Client: My target is an N-acetyltransferase from Synechococcales: MSAELRSYYHGRWLFWLPAWPRLTLQRWLEGHGLPVGQLQQLLDENCFWARGRCAADLLRCLCGSDVVVSIWRNEQLVAIGRASSDGIYRAVLWDVVVSKDQQGKGAGRTVVERLLAAPLVHRAERIYAMTTQQQGFYERLGFRCETRQRLMLLER

The starting minibinder is: MDPGDTTRVFLQNGRTAFLAVEEGDRVRIYFFYLNDDGSVSVSSSEYPREEIDEAIERAYEEARRRQ

A model of the two together, with the target as the first chain:
């Protein structure tokens, strides 16, 4: 097993772009996967917390996600979201981003609904999301602002 | 969502992954299996869009059984 594939020991698909398996993964990405360059552009243009993420780190981030939902219009990536979940107790939604020209048209709702319906996520007892200015959006989707637990942050 | 839009849902679990691509009134689910030699085996099936949640659930359970 090549060094680029060692991550498979963690029970997850990883979409690495090493020289040799690259052709198989590249064909998959071109036909069926998530083009990381378009994701990079979507994040750079539409959210402050995710600007400047390099393609290699984004790919690793996506490979570490249990669910990724993307919405496409005429082969352009216009919305994304991802989730992590233990499939039993806790799931977290991450990086729900909609391009500015598609906001207010239901893409964000579609992304979150698909994330919530995914097997690993809908089986979790609690599903978390963090937002700075979109509380009303999440409340309309059935979330409530949690007031008895505190979000604790460690910055490195 | 416009009829020309697609929604793509990627899930992974262990050595398996699947991608559901819904477009119009159809959904196509790709099943991926990571072989011991690092290669990927791929198959797919197509379903009516209203069956997408059941199709994804079935694919997920089938993938779990292969681990």
């Amino acid at each position: 097993m090549s060094a680029e594939l060692r991550s498979y020991y963690h029970g997850r698909w990883l979409f690495w772009l090493p020289a040799w398996p690259r052709l198989t993964l590249q064909r998959w990405l071109e036909g069926h996967g998530l083009p990381v360059g378009q994701l990079q552009q979507l994040l750079d243009e539409n959210c402050f917390w995710a600007r400047g993420r390099c393609a290699a780190d984004l790919l690793r981030c996506l490979c570490g996600s249990d669910v990724v939902v993307s919405i496409w219009r005429n082969e352009q990536l216009v919305a994304i979201g991802r989730a992590s979940s233990d499939g039993i107790y806790r799931a977290v939604l991450w990086d729900v981003v909609v391009s500015k020209d598609q906001q207010g048209k239901g893409a964000g709702r579609t992304v979150v609904e698909r994330l919530l319906a995914a097997p690993l996520v809908h089986r979790a007892e609690r599903i978390y999301a963090m937002t700075t200015q979109q509380q009303g959006f999440y409340e309309r989707l059935g979330f409530r602002c949690e007031t008895r637990q505190r979000l604790m942050l460690l910055e490195r | 969502m416009d009829p020309g839009d697609t929604t793509r849902v990627f899930l992974q679990n262990g050595r398996t992954a699947f991608l559901a691509v819904e477009e119009g009134d159809r959904v196509r689910i790709y099943f991926f299996y990571l072989n011991d030699d690092g290669s990927v085996s791929v198959s797919s099936s197509e379903y009516p869009r209203e069956e997408i949640d059941e199709a994804i659930e079935r694919a997920y359970e089938e993938a779990r059984r292969r681990q």

How does it sit?

Consultant: The structures and every effect on binding are computed predictions, not measurements. The binder's first strand pairs backbones with the target, with T6, R8, F10 and Q12 bonding to target W72, S70, V68 and D66. Its other strands cover target W13 and W28, and its helix lies against target P119, L120 and R123.

Client: Do the binder replacements T6I, T7V and R8Y together leave binding intact?

Consultant: Yes, and predicted binding improves greatly. I6 keeps the backbone bond to target W72, while position 7 moves from target R114 to I71. Y8 gives up arginine's salt bridge with target E75 but adds target P18 alongside W72. The pose shifts, bringing binder M1 against target T110 and binder E22 against target R114. Better hydrophobic packing may explain the gain, though no single replacement can be credited. All three carry forward.

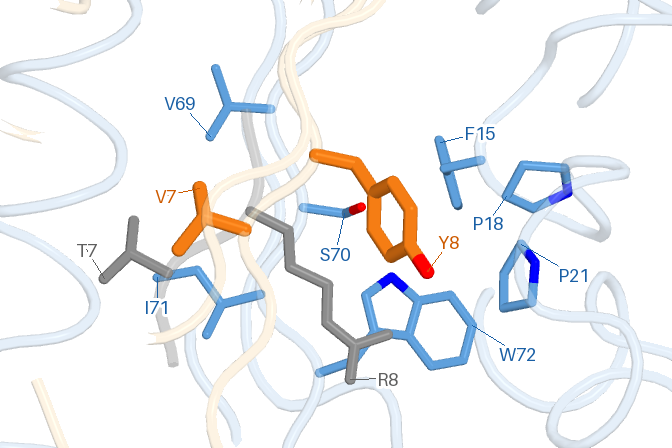
R8Y and T7V near target P18, I71 and W72, with old side chains gray, new ones orange and target residues blue. Only one of the repeated predictions is pictured each time, with dashes for its possible hydrogen bonds; only those that persist from model to model count as bonds in the text.

Client: Would you expect Q12K to destabilise the complex?

Consultant: Yes, it is likely destabilised. Lysine keeps the backbone pairing with target D66 but loses glutamine's hydrogen bonds to the backbone of target C63 and S65. The neutral amide probably fits better there, so Q12 stays.

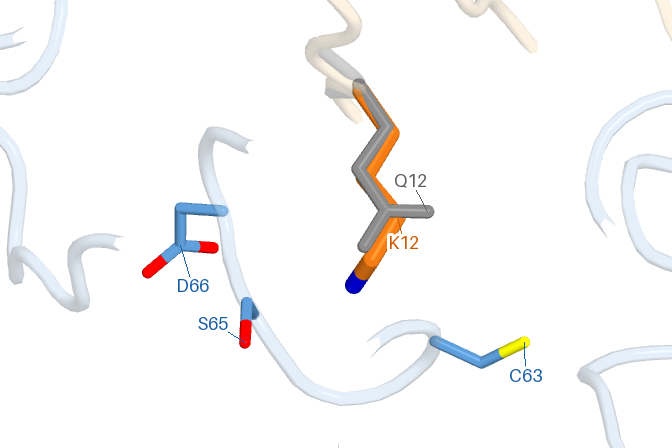
Q12K near target C63, S65 and D66, with the old binder laid onto the new pose.

Client: Would Y60F hurt how this binder sticks?

Consultant: Yes, it's predicted to hurt badly. Y60 rests against target P119, L120 and R123. Phenylalanine lacks only the hydroxyl, but this design cannot be placed reliably, so contacts offer no explanation. Y60 stays.

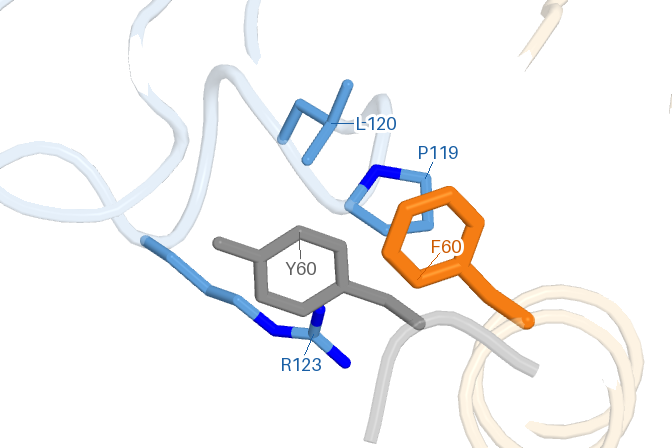
Y60F with target P119, L120 and R123.

Client: Is binding preserved, improved or reduced following L11I?

Consultant: Improved, the prediction says. Leucine touches target V67 and A118, whereas isoleucine keeps just V67 in a shifted pose. Its beta-branched shape may suit the strand better. This becomes the best design so far.

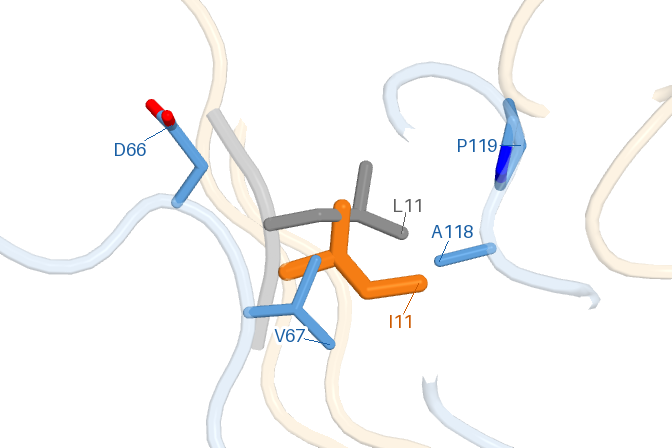
L11I near target V67 and A118.

Client: Would you expect D2H, Q12K and A17L to help the binder engage?

Consultant: No, they should hinder it considerably. H2 loses the salt bridge to target R73, and K12 the bond to target S65. Position 17 trades packing against target F15 for glancing contact with W16 and W20, and binder I11 leaves target V67. The blame cannot be divided, and none is kept.

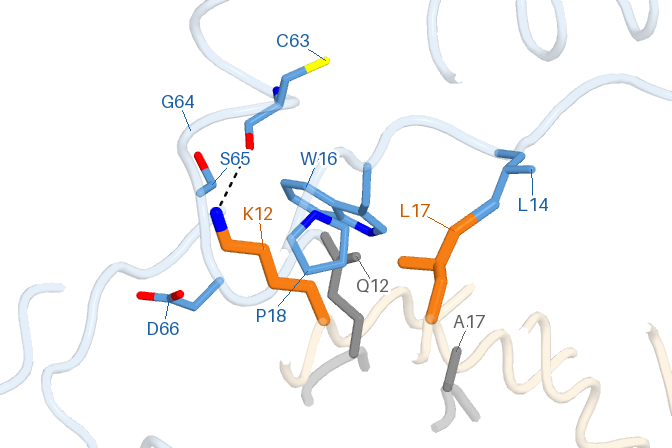
Q12K and A17L near target W16, C63, S65 and D66.

Client: Does F10S leave binding intact?

Consultant: No, it severely impairs predicted binding. Serine keeps the backbone bond to target V68 but loses the ring's contact with target F15. As the pose shifts, binder E22 also stops packing against target R114. Aromatic bulk seems important here, so F10 stays.

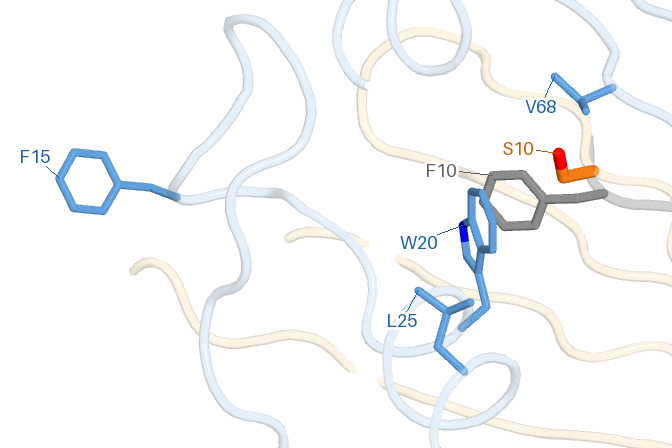
F10S near target F15, W20 and V68.

Client: Would you expect S39T to destabilise the complex?

Consultant: No, stability likely stays about the same. The pose shifts, but neither residue makes lasting contact with the target from this spot on the fourth strand. S39 stays.

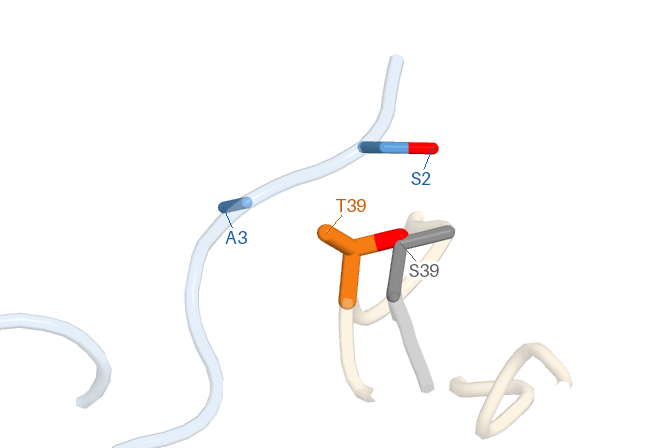
S39T with target S2 and A3, the old binder overlaid on the new pose.

Client: Would F10S, Q12K and R64E together hurt how it sticks?

Consultant: Yes, they're predicted to hurt greatly. S10 loses target F15 and K12 loses target S65, both meeting target H32 in a shifted pose. E64 removes a positive charge near target R123. Apparently neither that nor the new contacts make up for the strand's losses, and none is kept.

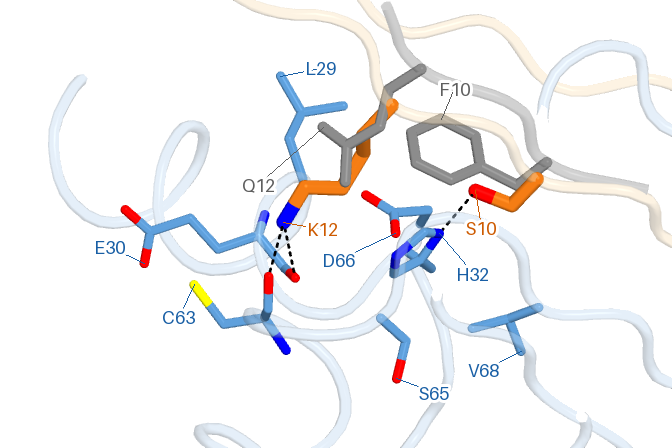
Q12K and F10S near target H32, C63, D66 and V68.

Client: Is binding preserved, improved or reduced following R64H?

Consultant: Likely preserved. R64 sits near the similarly charged target R123, while histidine makes no consistent contact. Any repulsion there seems to cost little, and R64 stays.

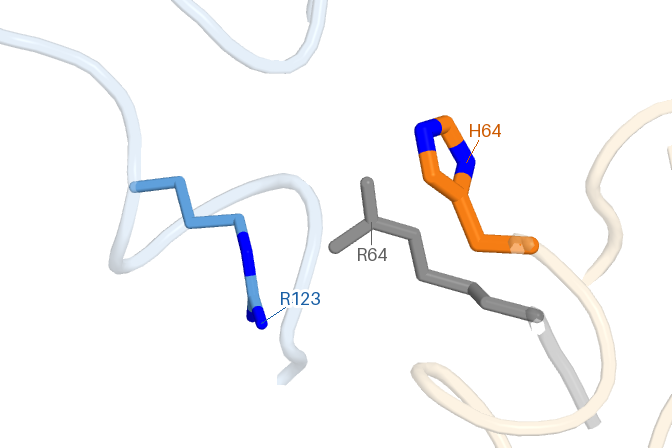
R64H with target R123.

Client: Would you expect V7E to help engagement?

Consultant: No, it should hinder it severely. Valine lies against target I71, and the glutamate design has no trustworthy placement. A charge probably suits that hydrophobic contact poorly, so V7 stays.

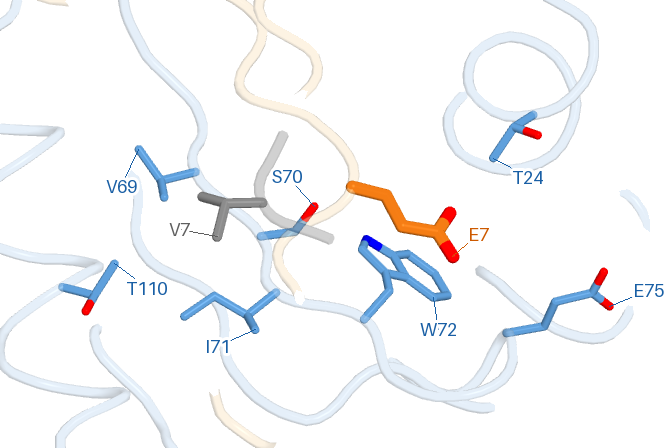
V7E laid onto the earlier design's pose, near target V69, I71 and T110.

Client: Does F32Y leave binding intact?

Consultant: Yes, predicted binding is essentially untouched. Phenylalanine touches target L17, while tyrosine meets target W13 and W20. Either ring appears to serve, and F32 stays.

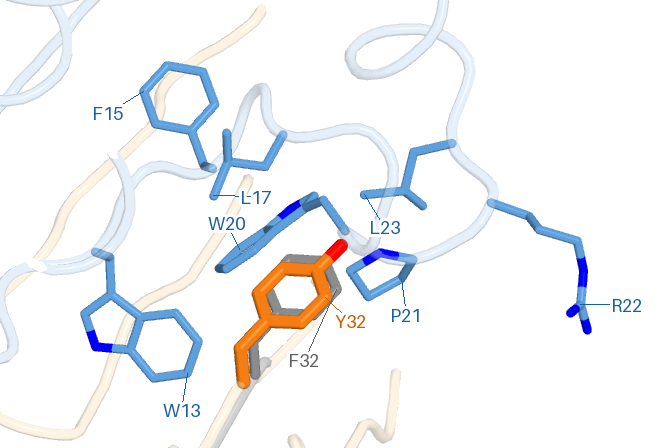
F32Y near target W13, L17 and W20.

Client: Would you expect I6L, L19A and V42R to destabilise the complex?

Consultant: Yes, it is likely less stable. L6 gains packing against target W72 as binder Y8 loses it. A19 gives up light contact with target L17 and L25, and R42 loses valine's contact with target P18. Reduced hydrophobic coverage may be responsible, but no replacement is isolated. None is kept.

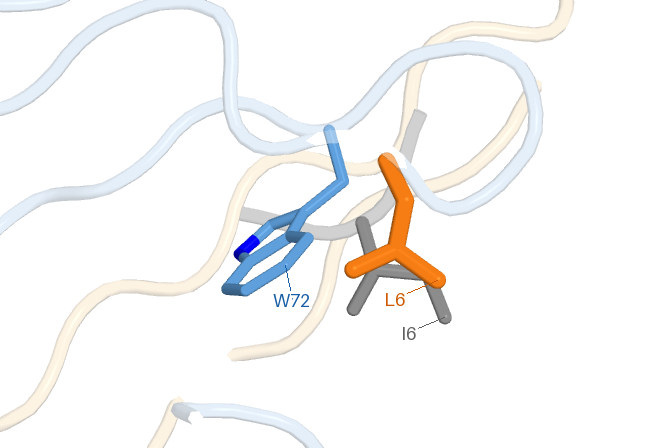
I6L with target W72.

Client: Would Y60F hurt now that the binder carries I11?

Consultant: No, likely no real effect. F60 covers target P119, L120 and R123 as tyrosine does, and binder Q12, T16 and F32 gain contacts with target W13. The hydroxyl looks dispensable here, though contacts don't explain why the earlier Y60F design fares so differently. Y60 stays.

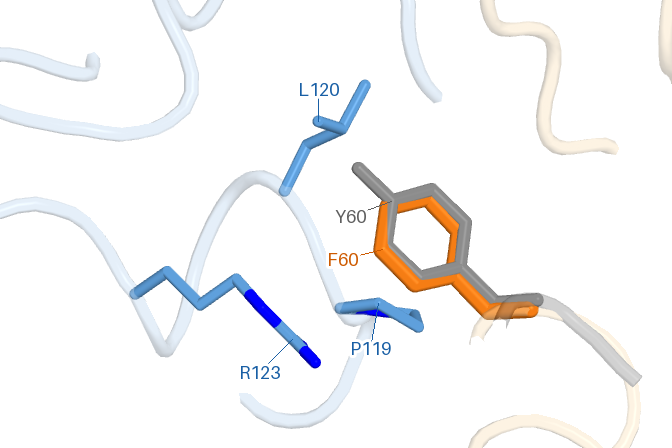
Y60F beside target P119, L120 and R123.

Client: Is binding preserved, improved or reduced following I52V?

Consultant: It is predicted to improve. I52, in the helix, only grazes target R114, and valine has no lasting contact. The pose shifts, with binder M1 reaching target A107 and binder Q12 and F32 settling against target W13, so the benefit may be indirect. This becomes the best design so far.

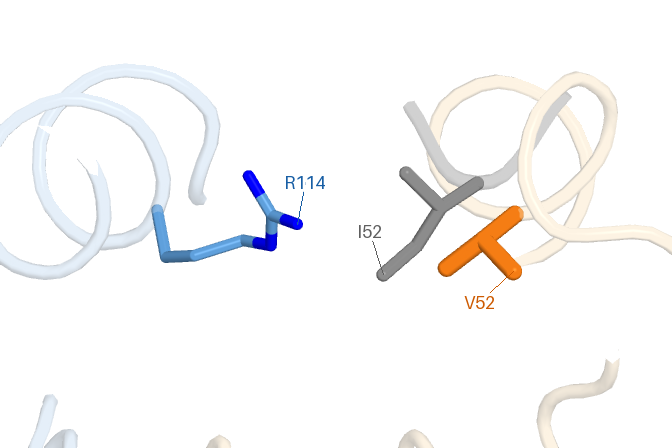
I52V with target R114.

Client: Would you expect Q12K to help this version engage?

Consultant: No, it should hinder it greatly. Lysine keeps bonds to target C63 and D66 but loses those to W13 and S65, along with packing against target R12, W13 and D66. Binder F10 also leaves target F15. Glutamine's amide can both donate and accept hydrogen bonds, which may be why lysine substitutes poorly. Q12 stays.

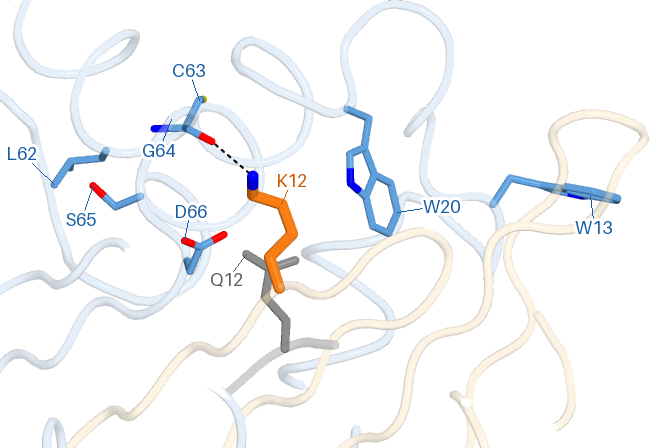
Q12K near target W13, C63, S65 and D66.

Client: Does D2H alone leave binding intact?

Consultant: Yes, predicted binding hardly changes. Histidine still lies against target R73 without the salt bridge, while packing lapses between binder M1 and target A107, and between binder Q12 and target W13. The bridge seems inessential, but D2 stays.

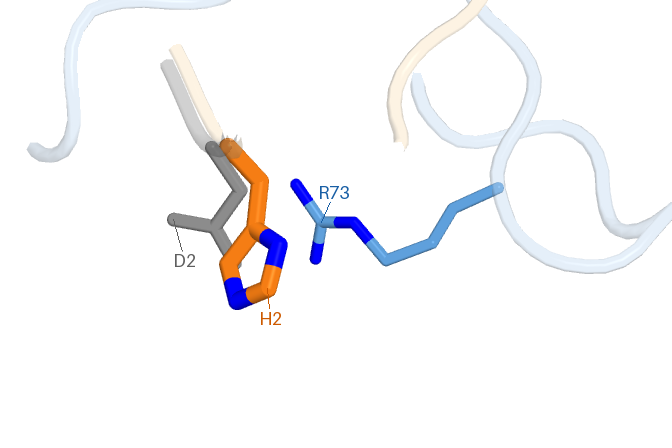
D2H with target R73.

Client: Would you expect G14V to destabilise the complex?

Consultant: Yes, it is likely destabilised. Glycine's backbone bonds to target W13, whereas valine merely brushes target G11 and W13, although binder V42 gains target W20. This loop may need glycine's backbone freedom, so G14 stays.

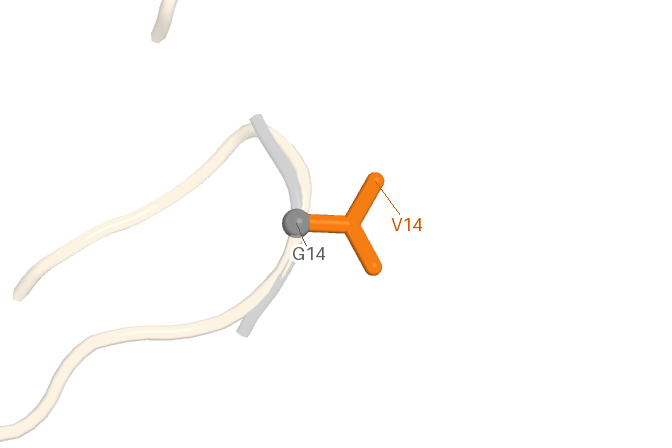
G14V, with no target residue close enough to be drawn.

Client: Which design is best overall?

Consultant: The one carrying T6I, T7V, R8Y, L11I and I52V, predicted to bind far better than the start: MDPGDIVYVFIQNGRTAFLAVEEGDRVRIYFFYLNDDGSVSVSSSEYPREEVDEAIERAYEEARRRQ

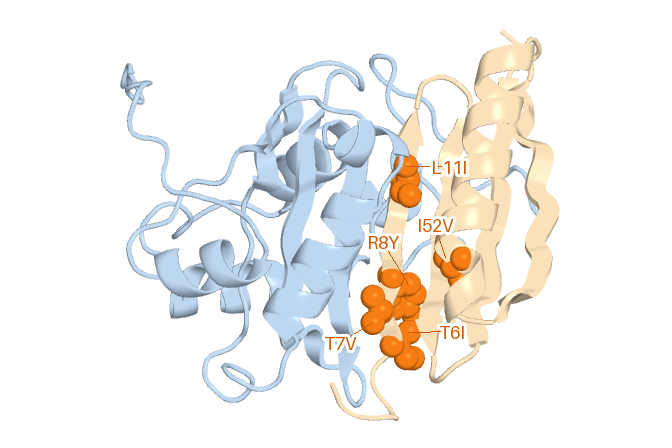
The whole final complex, target pale blue and binder pale orange, with side chains that differ from the start as orange spheres.

Client: What does this target want from a binder?

Consultant: The predictions favor a strand paired along target D66 to W72, carrying mostly hydrophobic side chains. That means I6, V7 and Y8 as a group, an aromatic at 10 against target W13 and F15, and isoleucine at 11 against target V67. They also favor glutamine at 12 for bonding to the target's backbone, and glycine at 14. In the binder's helix, they prefer valine to isoleucine at 52, and tyrosine is the safer ring at 60, over target P119, L120 and R123.

Binder positions 2, 32, 39 and 64 tolerate the single replacements tried. The predictions argue against glutamate at 7, serine at 10, lysine at 12 and valine at 14.